Student: The target is large ribosomal subunit protein uL18 from Lactobacillus acidophilus, and the starting design is an 81-residue minibinder.

Target sequence: MISKPDKNKLRLKRHRRIRGKISGTAERPRLSIFRSNKNIYAQLIDDVAGVTLASASTLDENVSDATKLEQAAAVGKAIAEAAKAKNISTVVFDRSGYLYHGRIQALADAARENGLDF

Starting binder: SAIELFFDIFNLVLFVKNRFGAPERPTRALAEDLILYGREKMRELRRYKRENPGGYRDIVEELEEKLGISLRRLEEELASQ

Here is the predicted structure of the unmutated complex.
Amino acid sequence: MISKPDKNKLRLKRHRRIRGKISGTAERPRLSIFRSNKNIYAQLIDDVAGVTLASASTLDENVSDATKLEQAAAVGKAIAEAAKAKNISTVVFDRSGYLYHGRIQALADAARENGLDF
Amino acid sequence: SAIELFFDIFNLVLFVKNRFGAPERPTRALAEDLILYGREKMRELRRYKRENPGGYRDIVEELEEKLGISLRRLEEELASQ
Repeated sequence: MISKPDKNKLRLKRHRRIRGKISGTAERPRLSIFRSNKNIYAQLIDDVAGVTLASASTLDENVSDATKLEQAAAVGKAIAEAAKAKNISTVVFDRSGYLYHGRIQALADAARENGLDF
Repeated sequence: SAIELFFDIFNLVLFVKNRFGAPERPTRALAEDLILYGREKMRELRRYKRENPGGYRDIVEELEEKLGISLRRLEEELASQ
């Protein structure tokens, strides 16, 4: 019996391929996002030099009363401010396989509102 | 779903790699959060492996190995602070 292709494997392969094509530089670093259960993290990554140029997270903002969306927006603002401090104005956005809505969108919108171009 | 679990683990492994590529050491709070998260994901992965013998075997074995390395790095970092 010939089984159907496993569409979950195809989704995973596609997501891995997309992430492999996104690369940051010192002049246009990669804005990468990670969500744990409790926190959201952002990094500006220079993939050429193999270094992380800036970072921000809900751990640093100490926002106990804010909603998850407001916390994500605070991180977006913080990473944009960290970028400005290093004279970085443009980035390559890396959703890291997350859907573009909710907290991911809130972070990205806040980063744009605070001066990051992507 | 199993794919979401695999994604969560890949994202953690990559985040840890990139965090140790930064000049500043991870903070204790960051290491503790990621250890908690990673240990939960390892339990989920090992449960999946038991309940689905052979399912996504190559991916599951790769993730188990890489997640283990990431956790060891975080645990060693926390111990050194």

Where does the binder sit?

Tutor: It covers the target's strands around Phe34, Tyr41 and Thr52, and a basic helix carrying Arg11, Leu12, Arg16 and Arg19. All structures and outcomes here come from a model's predictions rather than an experiment.

Student: What happens with Asn18 to His and Gly21 to Met, in the binder's first helix?

Tutor: The model finds binding more likely, and both substitutions carry forward. His18 keeps asparagine's contact with target Ile45 and its backbone hydrogen bond to Thr52, while adding a hydrogen bond to Arg30. Where glycine hardly reached the target, Met21 lies against Gly50 and Val51 and bonds backbone to backbone with Thr52. Better anchoring along this strand probably helps, though neither substitution is tested alone.

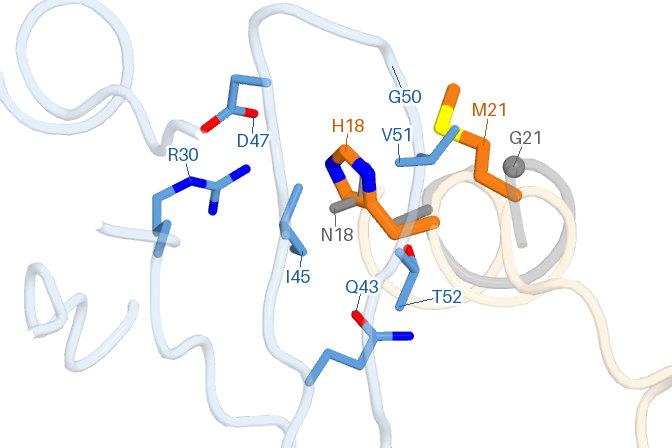
Asn18 to His and Gly21 to Met near target Arg30, Ile45, Val51 and Thr52, with old side chains gray, new ones orange and target residues blue. Dashes in these pictures mark polar contacts in a single prediction; only those that persist from model to model count as bonds in the text.

Student: How about binder Leu12 to Phe, with Leu30 to Lys and Tyr37 to Phe in the second helix?

Tutor: The prediction is about level with the best design so far, which stays. Phe12 rests on target Phe34, as leucine did. Lys30 keeps target Tyr41 and adds Leu59 and a salt bridge to Asp60, but Phe37 loses target Asn37, and binder Ala29 leaves Leu59. Gains and losses may cancel.

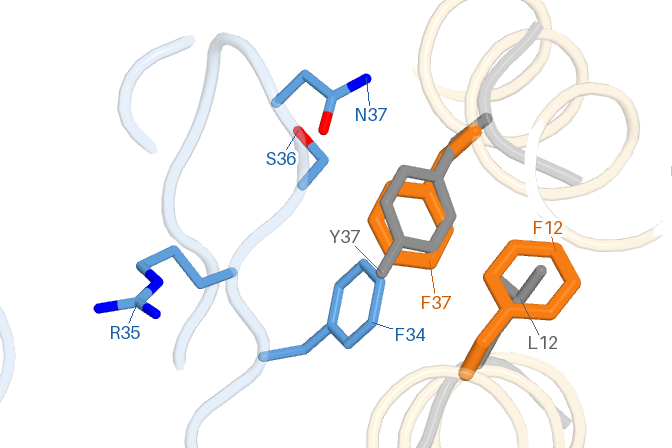
Tyr37 to Phe and Leu12 to Phe beside target Phe34, Ser36 and Asn37.

Student: And Ile3 to Glu with Phe10 to Arg, in the first helix?

Tutor: Binding is predicted to be about as likely, so neither is kept. Glu3 trades isoleucine's contact with target Leu12 for a salt bridge to Arg11. Phe10 lay against target Leu12 and Arg16, whereas Arg10 hydrogen-bonds to that leucine's backbone and brings positive charge close to Arg16. Repulsion may offset the new bonds.

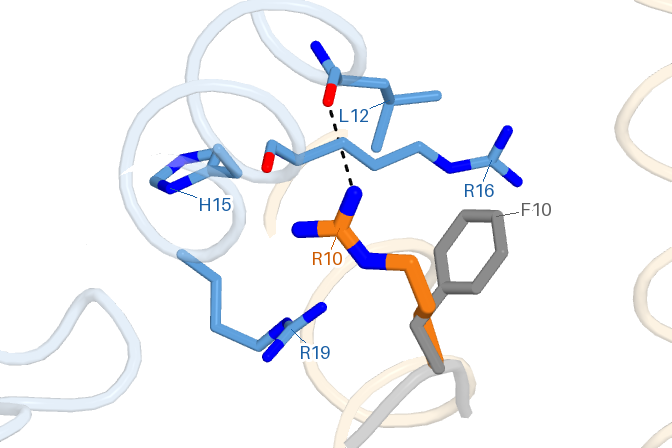
Phe10 to Arg with target Leu12, His15, Arg16 and Arg19.

Student: What about Phe7 to Asp and Leu14 to Lys in that helix, plus Ala22 to Asn in the following loop?

Tutor: This variant is less likely to bind, by the model, and is dropped. Asp7 replaces the ring's packing against target His15 and Gly97 with a hydrogen bond to His15 and a salt bridge to Arg19. Lys14 loses leucine's contact with target Arg19 and sits near the like-charged Arg30, while Asn22 still touches target Thr52. Lost packing and repulsion are plausible causes.

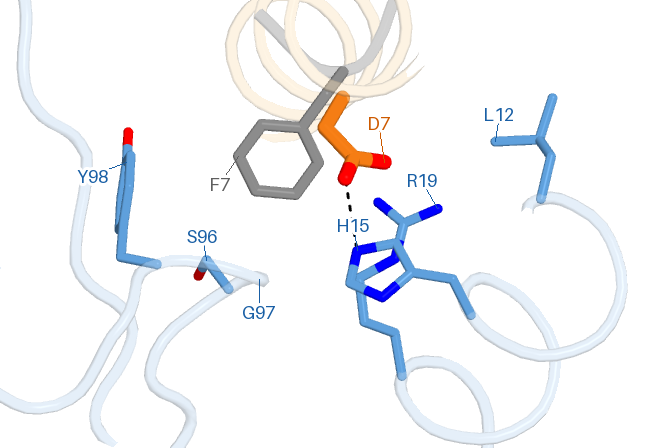
Phe7 to Asp among target His15, Arg19 and Gly97.

Student: This round combines Ile3 to Glu, Met21 to Arg and Tyr37 to Phe. How does it fare?

Tutor: It comes out slightly more likely to bind in the model and becomes the best design so far. Glu3 again pairs with target Arg11, a sensible match for a basic helix. Arg21 gives up target Gly50 but holds Val51 and the Thr52 backbone bond. Phe37 meets target Phe34, Ser36 and Asn37 just as tyrosine did, suggesting the hydroxyl is dispensable. The small gain belongs to the three together.

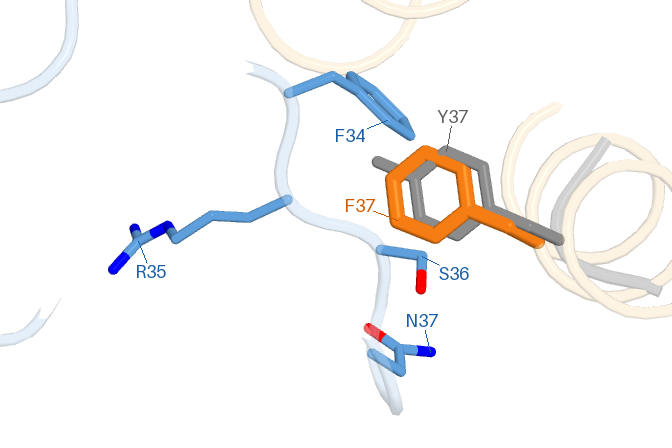
Tyr37 to Phe against target Phe34, Ser36 and Asn37.

Student: What does binder Arg19 to Met, in the first helix, do alone?

Tutor: It leaves the prediction essentially unchanged, so arginine stays. Its backbone hydrogen bond to target Gln43 gives way to a glancing contact, which suggests that bond matters little.

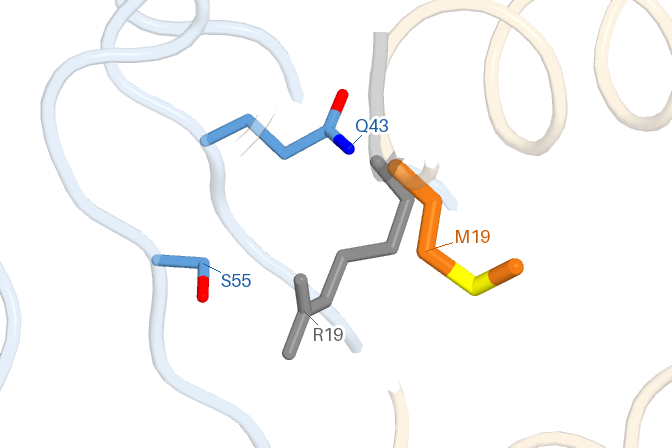
Binder Arg19 to Met near target Gln43 and Ser55.

Student: And Asn11 to Val with Phe15 to His, midway along that helix?

Tutor: The model sees no real difference, and neither is adopted. Val11 keeps target Phe34 and touches Tyr98, but cannot make asparagine's hydrogen bond to the Ser96 backbone. Binder His15 occupies phenylalanine's place against target Phe34, Tyr41 and Gln43, so another flat ring seems acceptable.

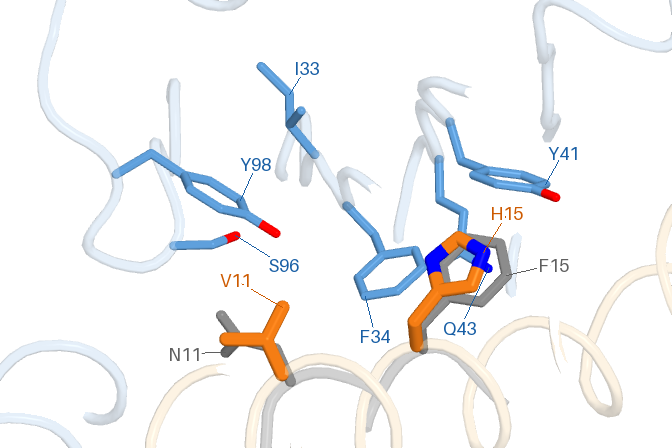
Phe15 to His and Asn11 to Val with target Phe34, Tyr41, Gln43 and Ser96.

Student: What comes of Phe7 to Leu and Ala22 to Arg?

Tutor: Predicted binding becomes less likely, so both are set aside. Leu7 keeps target His15 and Gly97, exchanging Ser96 for Tyr98. Alanine sat against target Thr52, but arginine only grazes it, and binder His18 loses its hold on Ile45 and Thr52. A larger residue at position 22 may disturb that anchoring.

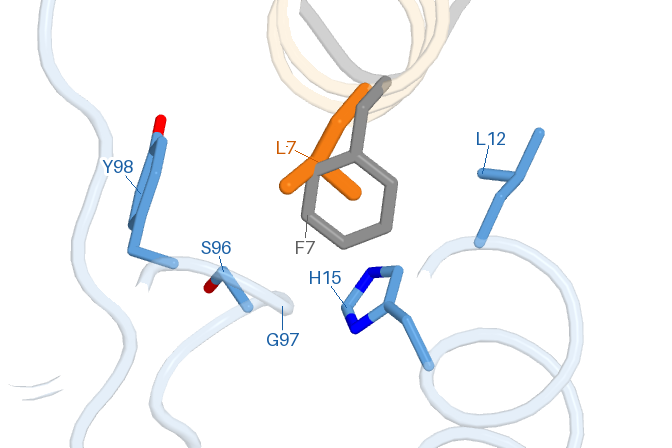
Phe7 to Leu beside target His15, Ser96, Gly97 and Tyr98.

Student: How about Phe6 to Ala, early in the first helix?

Tutor: The computed chance of binding holds steady, and Phe6 remains. Alanine nearly loses the ring's contact with target Leu12, but binder Ala2 now touches that leucine, perhaps compensating.

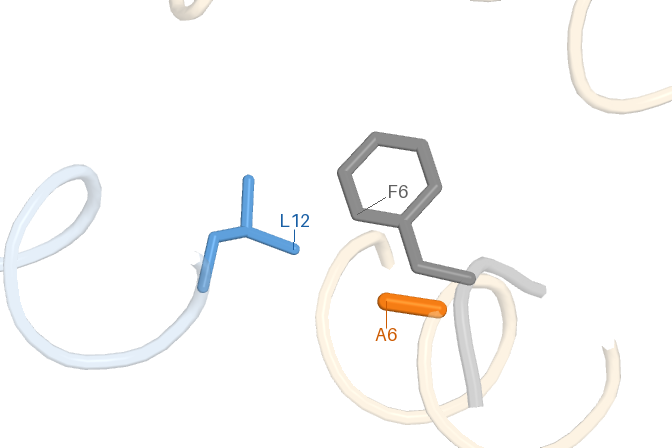
Phe6 to Ala next to target Leu12.

Student: And binder Arg19 to Leu with Ala22 to Asp?

Tutor: By the model, this design is far less likely to bind, and it is discarded. Leu19 loses the backbone bond to target Gln43, though methionine lost it harmlessly. Asp22 still contacts target Thr52, while binder Phe7 leaves Ser96 and Gly97, and binder Arg21 slips from Val51 to Gly50. Suspicion falls on replacing the small alanine, but the contacts do not fully explain so large a drop.

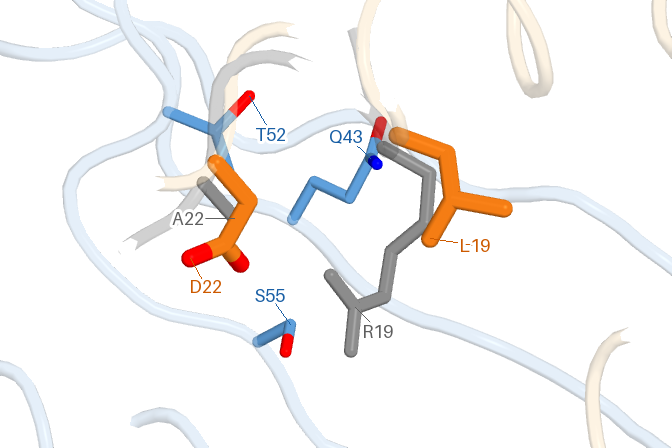
Ala22 to Asp and Arg19 to Leu near target Gln43, Thr52 and Ser55.

Student: What about Leu30 to His, in the second helix?

Tutor: That makes binding slightly more likely in the prediction, giving a new best design so far. Leucine leaned on target Tyr41, whereas histidine lies against Leu59 and hydrogen-bonds to Ser57 and Asp60. A polar ring seems to suit this partly polar patch. Lysine also reached Asp60, without a net gain, but had companion substitutions.

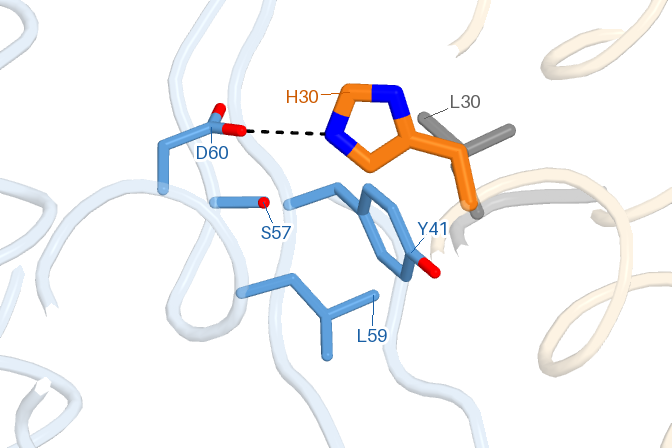
Leu30 to His with target Tyr41, Ser57, Leu59 and Asp60.

Student: Further along that helix, what does Glu40 to Asn do?

Tutor: The model rates the two about equally, so glutamate stays. The shorter asparagine loses the hydrogen bond to target Asn37, which apparently contributes little.

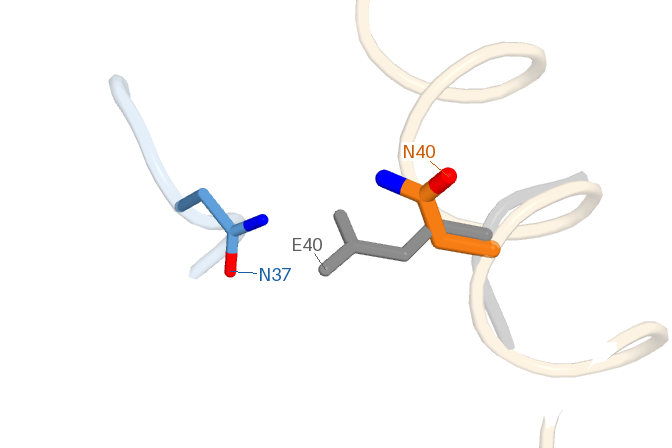
Glu40 to Asn beside target Asn37.

Student: How do Phe7 to Asn, Leu36 to Glu in the second helix, and Gly55 to Glu in a loop fare together?

Tutor: Modelled binding is about as likely as before, and none carries forward. Asn7 keeps target His15, loses Gly97, and hydrogen-bonds to Arg19 and the Ser96 backbone. Glu36 and Glu55, at previously little-engaged positions, form salt bridges with target Lys38 and Lys4 respectively. Such bridges may add little in water, or may mask a cost of losing the ring.

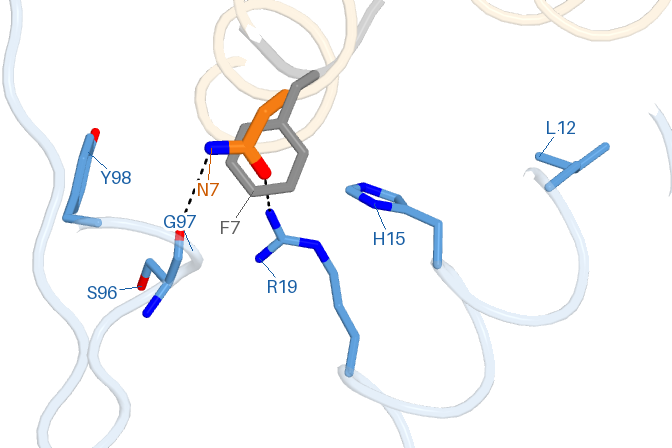
Phe7 to Asn among target His15, Arg19 and Ser96.

Student: And His18 to Ile in the first helix, with Leu34 to Met in the second?

Tutor: The predicted likelihood of binding falls sharply, so neither is kept. Ile18 retains target Ile45 and the Thr52 bond and adds Val51, while Met34 keeps target Tyr41 but loses Phe34. The binder shifts position, its Asn11 also leaves Phe34, and its Phe15 loses a backbone bond to target Gln43. Disrupted packing around Phe34 is a plausible cause, but either substitution could be responsible.

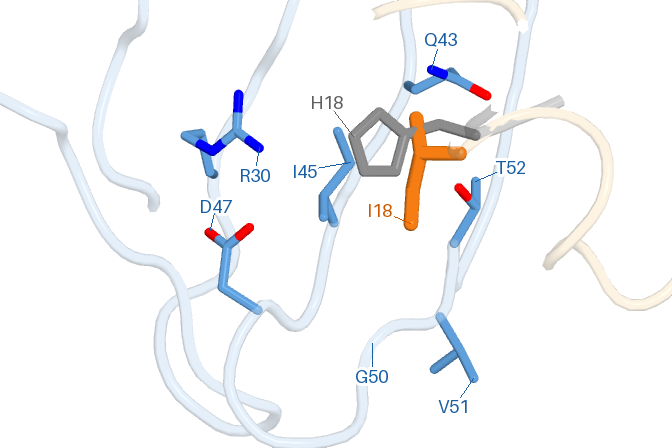
His18 to Ile near target Arg30, Ile45, Val51 and Thr52.

Student: Which design is best overall?

Tutor: The one carrying Ile3 to Glu, Asn18 to His, Gly21 to Arg, Leu30 to His and Tyr37 to Phe. The model is confident in its interface and finds it far more likely to bind than the start.

Final binder: SAEELFFDIFNLVLFVKHRFRAPERPTRAHAEDLILFGREKMRELRRYKRENPGGYRDIVEELEEKLGISLRRLEEELASQ

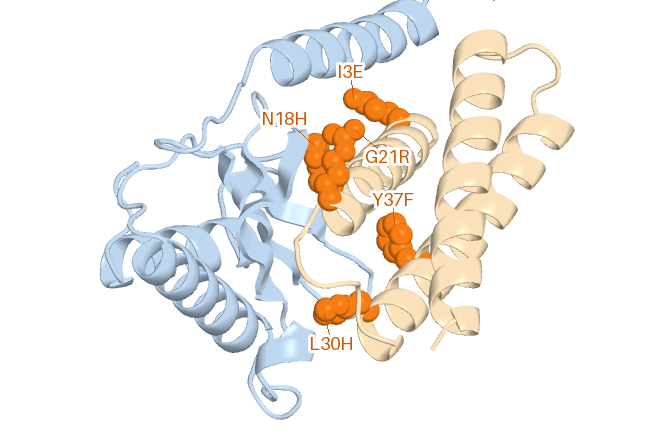
The whole final complex, with the target pale blue, the binder pale orange and side chains that differ from the start as orange spheres.

Student: So what does this target want from a binder?

Tutor: The predictions favor aromatic and hydrophobic cover over the target's Phe34 and Tyr41 patch, supplied by binder Leu12, Phe15, Leu34 and Phe37, with Asp33 hydrogen-bonding alongside. They favor backbone bonds to target Thr52 from His18 and a long residue, Met or Arg, at binder position 21. Smaller gains come with His30 facing target Ser57 and Asp60, and with the combination that places Glu3 against target Arg11. Binder positions 6, 19 and 40 each tolerate the single substitution tried, and extra salt bridges do not reliably help.

The predictions argue against loosening the packing on target Phe34, placing positive charge at binder positions 10 or 14 beside the target's arginines, or enlarging binder Ala22. Every variant replacing that alanine fares worse, although each of these cautions rests on substitutions made in combination.